Client: The target is the Halobacterial output domain-containing protein from Mycobacteriales.

Target sequence: MTTQDDWAPDACTLPTSERPLRIAAFSDLFGHVLRWTRSETTRLDLVLPSDIESAARDLAGRESECCSFFTFTFEVADDHLVMHICVPTSQVVVLDAIETRVSS

Starting binder: HIDFEAVFDETAEALSSADARRQARSYRRRVLRQNPERTEESNRSIRRMLRNYLRFLLAEQGDRNPGLQELLRALQ

A model of the two together, with the target as the first chain:
């Protein structure tokens, strides 16, 4: 019997050693990151140039469809965009993988 | 021509906090990884990204960092 919840494990792999590889889909975005801040255990903030806003929003939309545990929010400033990436406590390892990729 | 590696290194050295230097070195790796060949197009892209990065750093720290101001002027 399939669950009717918004979290659909069959469509999005659970945390494993292979999940950091899916985060590599952010790799083009990471080249534009001006600053990153792990503001909470469950929250990573990325400062991005304003001219990639549509690409960042498109990526967030695609990742949210695949992995519903992500919450992406955006703050628009004069010359910058701040992308907030939030996960539940159970998915912190995914956020750790993103932080490792952006910091390496 | 412009030695982008030296500009990136000098950018990190002009920052006073360890976290800021770590992030500047991370930015260097990401920009160069995204622009792996030294074509004229890649060099123009790296130059533009560096200028935008220096402007961001100066705006965040104020215009009191003469090392960053000198680097930005050299990229113009």
């Amino acid at each position: 019997m399939t669950t009717q919840d918004d979290w659909a494990p069959d469509a999005c792999t659970l945390p494993t050693s292979e999940r950091p590889l899916r985060i590599a889909a952010f790799s083009d975005l990471f080249g534009h990151v001006l600053r990153w801040t792990r503001s909470e255990t469950t929250r990573l903030d990325l400062v991005l140039p304003s001219d990639i806003e549509s690409a960042a929003r498109d990526l967030a939309g695609r990742e949210s469809e695949c992995c519903s545990f992500f919450t992406f929010t955006f703050e628009v400033a004069d010359d910058h965009l701040v992308m907030h990436i939030c996960v539940p406590t159970s998915q912190v390892v995914v956020l750790d993988a993103i932080e490792t990729r952006v910091s390496s | 021509h412009i030695d982008f590696e030296a500009v990136f290194d000098e950018t990190a050295e002009a920052l006073s906090s360890a976290d800021a230097r770590r992030q500047a070195r991370s930015y260097r790796r990401r920009v160069l990884r995204q622009n792996p060949e030294r074509t004229e197009e890649s060099n123009r892209s790296i130059r533009r990204m560096l200028r935008n990065y220096l402007r961001f750093l100066l705006a965040e720290q104020g215009d009191r960092n003469p090392g960053l101001q000198e680097l930005l002027r050299a990229l113009q």

Consultant: All structures and binding changes here are computed predictions, not measurements.

Client: What does Q23A+R29Y do to the starting binder?

Consultant: This variant is predicted to bind worse. The binder's Q23 lies against target W36 and hydrogen-bonds to its backbone, and alanine does neither. Also on helix 2, Y29 rests on target S104 but gives up arginine's backbone bonds to S103 and S104. Either loss could outweigh the contacts gained by binder M49 and N52. The starting design remains the incumbent.

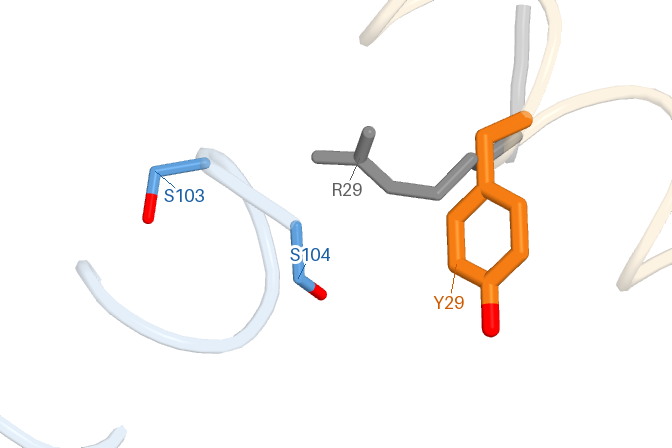
R29Y beside target S103 and S104, with the old side chain gray, the new one orange and target residues blue. Here and below, any dashes link polar atoms that lie close in one sampled model; the discussion ignores those that don't recur across predictions.

Client: How about Q34R+A59H?

Consultant: The pair ranks better and becomes the incumbent. On helix 2, Q34 only grazes target D28, G31 and H32, whereas arginine settles against G31. On helix 3, histidine just reaches target D78 and H80, where alanine has no lasting contact. Longer side chains may help at both sites, but their contributions can't be separated.

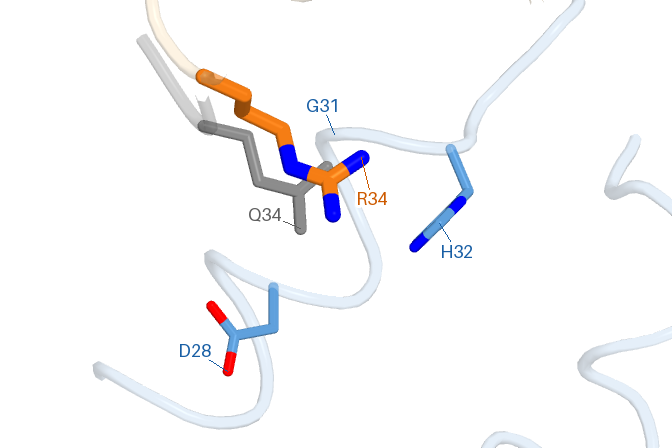
Q34R with target D28, G31 and H32.

Client: And adding S26L?

Consultant: It is expected to enhance affinity, so it is carried forward. Serine touches target W36 and hydrogen-bonds to the backbone of S103. Leucine forfeits that bond but fits against W36, S103 and S104, and the broader packing probably repays the loss. Nearby on helix 2, Q23 gains a bond to target R35, R29 gains one to target S104, and R30 exchanges target V33 for R101 as a backbone partner.

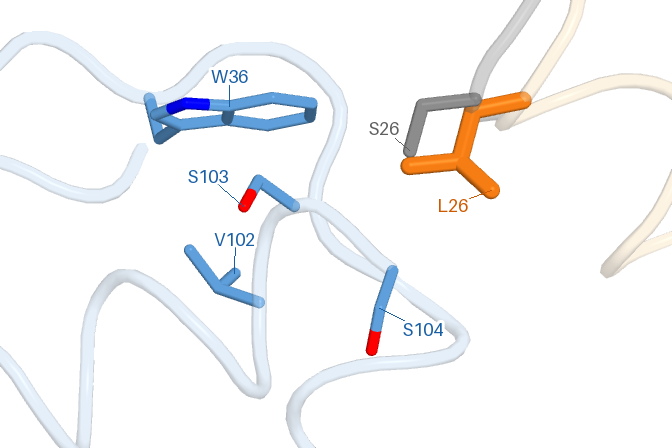
S26L among target W36, V102, S103 and S104.

Client: What happens with A20G+L26F?

Consultant: The calculation strongly disfavors it. Phenylalanine keeps the contact with target W36 but loses S103 and S104, suggesting that the rigid ring fits less well than leucine. The bonds to target R35 and R101 that accompany L26 also disappear. Binder position 20 only skims R35 either way, though glycine could destabilize helix 2, so either mutation may be responsible.

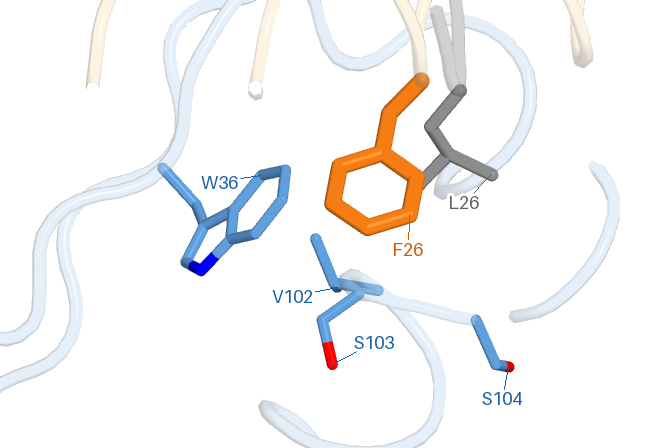
L26F with target W36, V102, S103 and S104.

Client: What about E60M?

Consultant: It is predicted to bind far worse. In the incumbent, E60 on helix 3 forms a salt bridge with target R35. Methionine has a similar reach but no charge, and the variant has no reliable placement on the target. That suggests the charge pair helps anchor this helix.

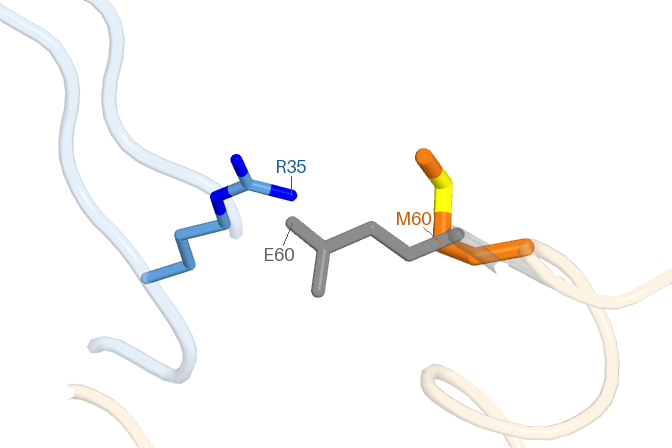
E60M beside target R35.

Client: How does Y27A fare?

Consultant: It ranks far below the incumbent. The tyrosine on helix 2 covers target V33 and L34, while alanine makes no persistent contact. The binder shifts, and although its R30 gains contacts, its Q23 loses hold of target R35 and W36. The ring seems both to bury nonpolar surface and to position the helix.

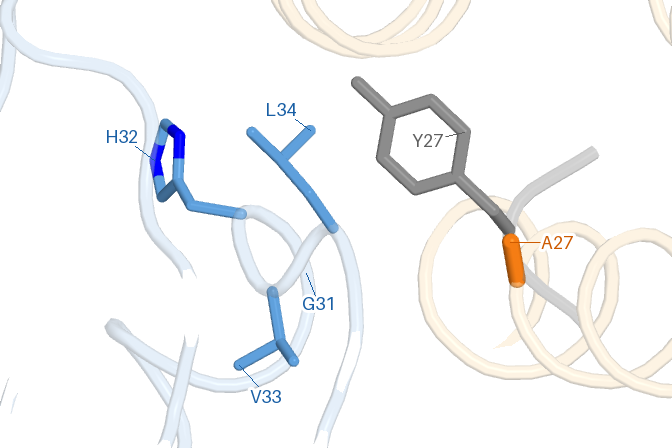
Y27A with target G31, H32, V33 and L34.

Client: And R30A+R55E?

Consultant: A large drop in affinity is expected. The binder's R30 hydrogen-bonds to the backbone of target F30, R101 and V102, which alanine's side chain cannot do. On helix 3, R55 sits at the fringe of target D79, where glutamate might be repelled. The variant's binding geometry is uncertain, and neither mutation can be singled out.

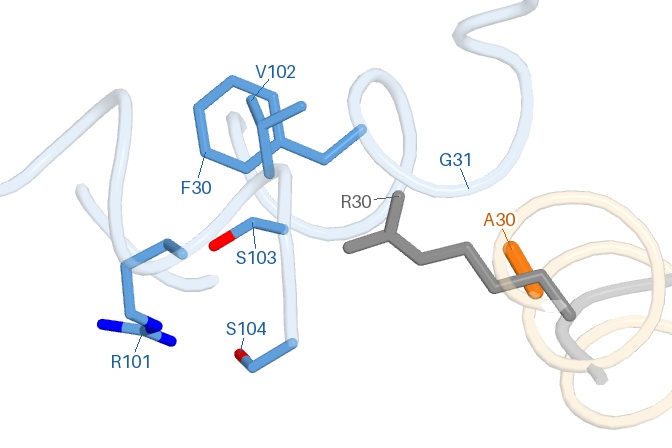
R30A with target F30, G31 and R101 through S104.

Client: What does Q23L do by itself?

Consultant: It ranks far worse. Leucine is close to glutamine in size, but its side chain cannot hydrogen-bond to target R35 or the W36 backbone. No dependable bound arrangement emerges, so I infer that this position needs polar bonding as well as contact with the tryptophan.

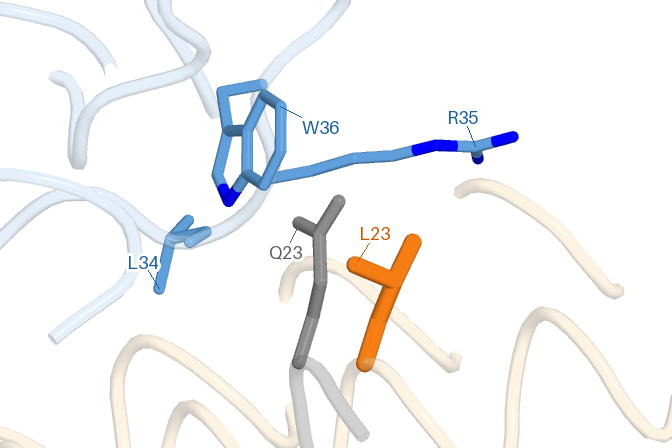
Q23L beside target L34, R35 and W36.

Client: What about L26M+R30M?

Consultant: Predicted binding is much worse, and the variant can't be placed with confidence. The incumbent's branched L26, seated on target W36, S103 and S104, gives way to a more flexible chain. At binder position 30, methionine retains much of arginine's length but none of its side-chain hydrogen-bond donors. That is a plausible cause, though both mutations may contribute.

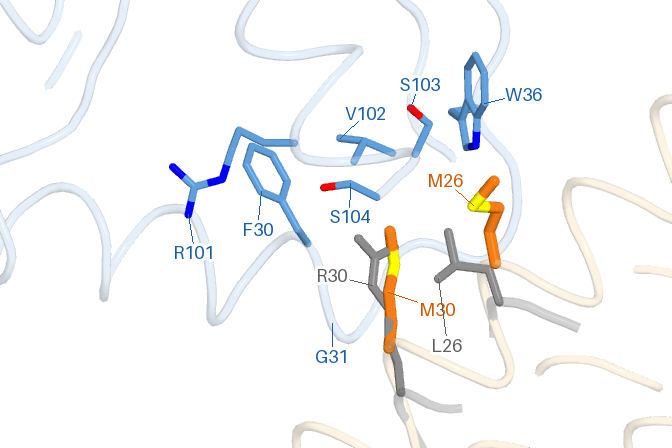
L26M+R30M with target F30, G31, W36 and R101 through S104.

Client: How does H59R+Q61N compare?

Consultant: It ranks about level, and the incumbent stays. Both mutations are on helix 3. Arginine replaces a glancing contact with target H80 by a salt bridge to D78, while binder position 61 has no stable partner either way. The contacts don't explain why the bridge brings no gain; the cost of shedding water may offset it.

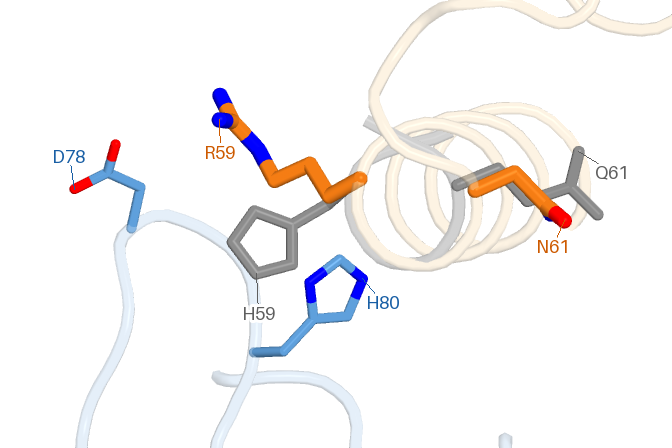
H59R+Q61N with target D78 and H80.

Client: And Q23W+F56Q?

Consultant: This pair is heavily disfavored by the calculation. Bulky tryptophan is unlikely to reproduce glutamine's bonds to target R35 and W36. On helix 3, a polar glutamine replaces the ring nestled among target L34, R35, V47 and H80. Both helices may lose their grip, but there is no trustworthy bound structure to show it.

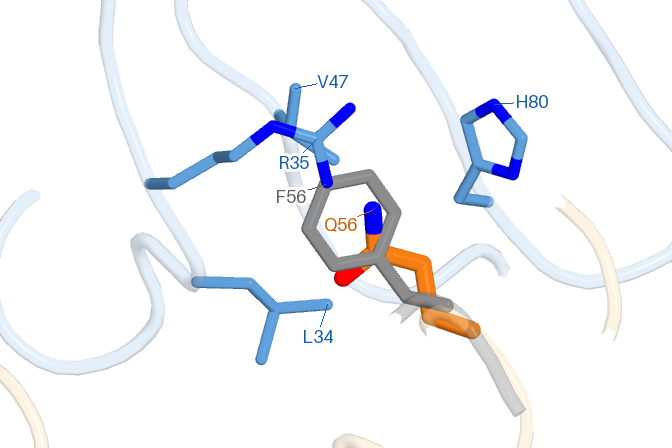
F56Q among target L34, R35, V47 and H80.

Client: What comes of R30K+F56M?

Consultant: It is expected to reduce affinity. Lysine keeps the backbone bonds to target F30 and V102, but loses the one to R101 and the close fit against F30 and G31. Methionine meets the same target residues as phenylalanine, perhaps less snugly. Elsewhere, binder Q23 loses its bond to target R35, while binder R55 gains contact with D79. Similar chemistry seems to preserve only part of the interaction, and the cost could lie with either mutation.

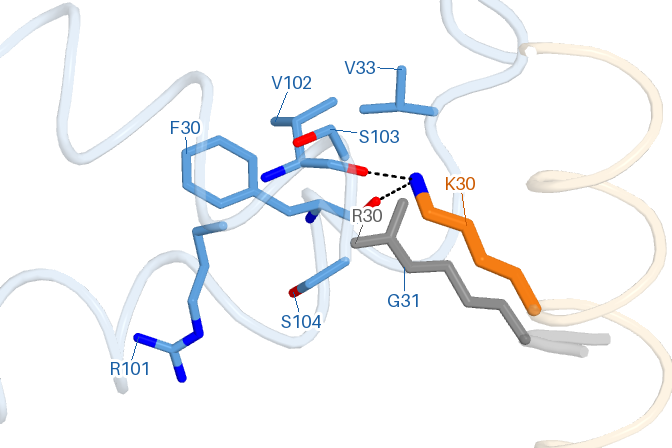
R30K with target F30, G31, V33 and R101 through S104.

Client: What about R30L alone?

Consultant: It is predicted to bind far worse, with no well-defined position on the target. This variant isolates the binder's R30. Target F30, R101 and V102 lie in helical segments near their ends, where backbone carbonyls are often free to accept hydrogen bonds. Arginine can bridge them, and leucine's nonpolar bulk is apparently no substitute.

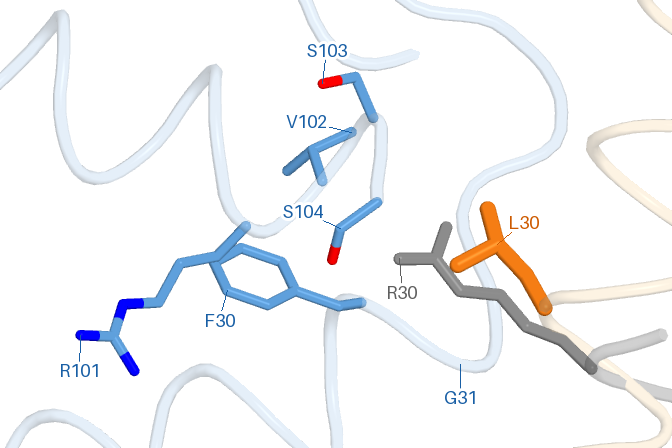
R30L with target F30, G31 and R101 through S104.

Client: How does M49A+Y53L do?

Consultant: The calculation favors it, and it becomes the incumbent. Both mutations shrink side chains on helix 3. Leucine keeps tyrosine's contact with target L34, and binder position 49 has no regular partner before or after. Binder N52 now meets target P49 and binder R55 meets D79, although the bond from Q23 to target R35 is lost. Less bulk may let the helix seat more closely, but neither mutation can take sole credit.

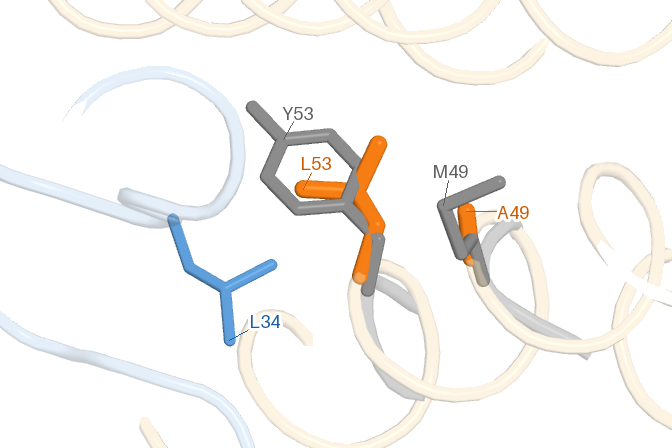
M49A+Y53L with target L34.

Client: And F56Y on that design?

Consultant: Predicted binding is essentially unchanged, so F56 stays. Tyrosine still lies against target R35, V47 and H80, but no longer L34. Binder D19 gains a salt bridge to R35 and binder Q23 regains its bond there, while the contact with target D79 disappears. These changes may cancel, and the site appears to accept either ring.

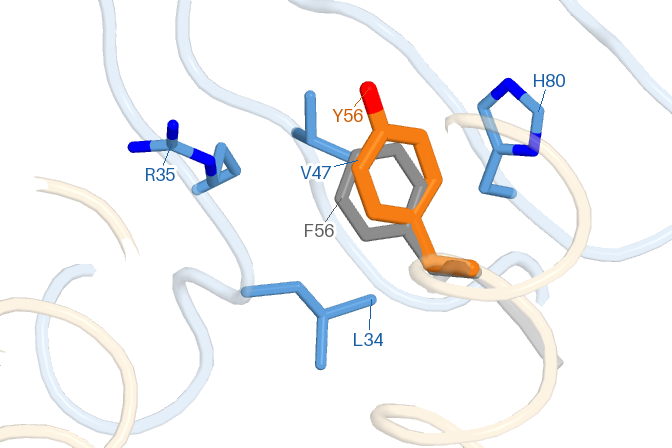
F56Y among target L34, R35, V47 and H80.

Client: What does R30S+N52Y give?

Consultant: It ranks far worse than the incumbent. Serine is probably too short to span the target backbone at F30, R101 and V102. Tyrosine might also crowd the spot where binder N52 meets target P49, but the variant's placement is unresolved and that mutation's own effect is unknown.

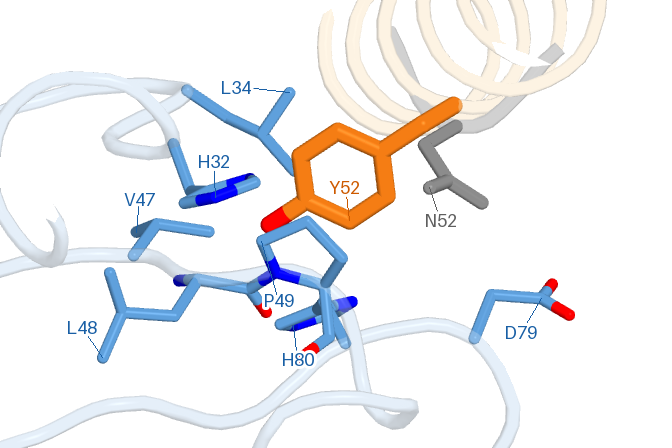
N52Y, with the variant laid onto the incumbent's pose, near target H32, L34, V47, L48, P49, D79 and H80.

Client: Which design is best overall?

Consultant: The one carrying S26L+Q34R+M49A+Y53L+A59H. It is predicted to bind far better than the start, with a confidently modelled interface.

Final sequence: HIDFEAVFDETAEALSSADARRQARLYRRRVLRRNPERTEESNRSIRRALRNLLRFLLHEQGDRNPGLQELLRALQ

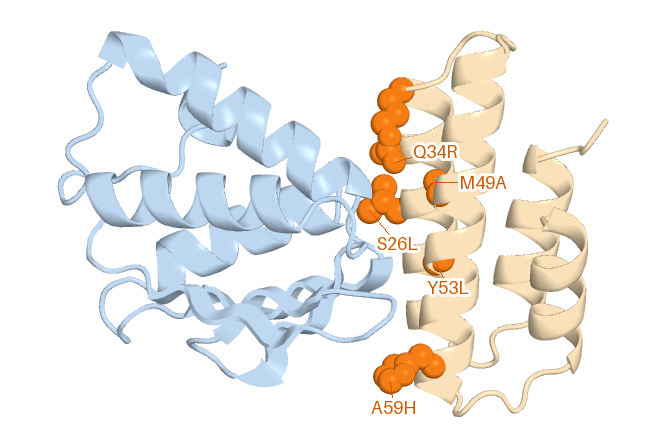
The final complex, with the target pale blue, the binder pale orange and side chains that differ from the start as orange spheres.

Client: So what does this target want from a binder?

Consultant: The predictions favor specific polar anchors surrounded by well-sized packing residues. On binder helix 2, that means glutamine at 23 for the backbone of target W36, and arginine at 30 for the backbone of target F30, R101 and V102. Between them, they favor leucine at 26 against target S103, and a large ring at 27 over target V33 and L34. On helix 3, they favor phenylalanine or tyrosine at 56 against target V47 and H80, and a negative charge at 60 facing target R35.

Other gains are supported only as pairs: arginine at binder position 34 with histidine at 59, which end up against target H32 and H80 respectively, and alanine at 49 with leucine at 53. An extra salt bridge is no guarantee of a better rank. The predictions argue against nonpolar replacements at binder positions 23, 30 and 60, against removing the ring at 27, and against combining glycine at 20 with phenylalanine at 26.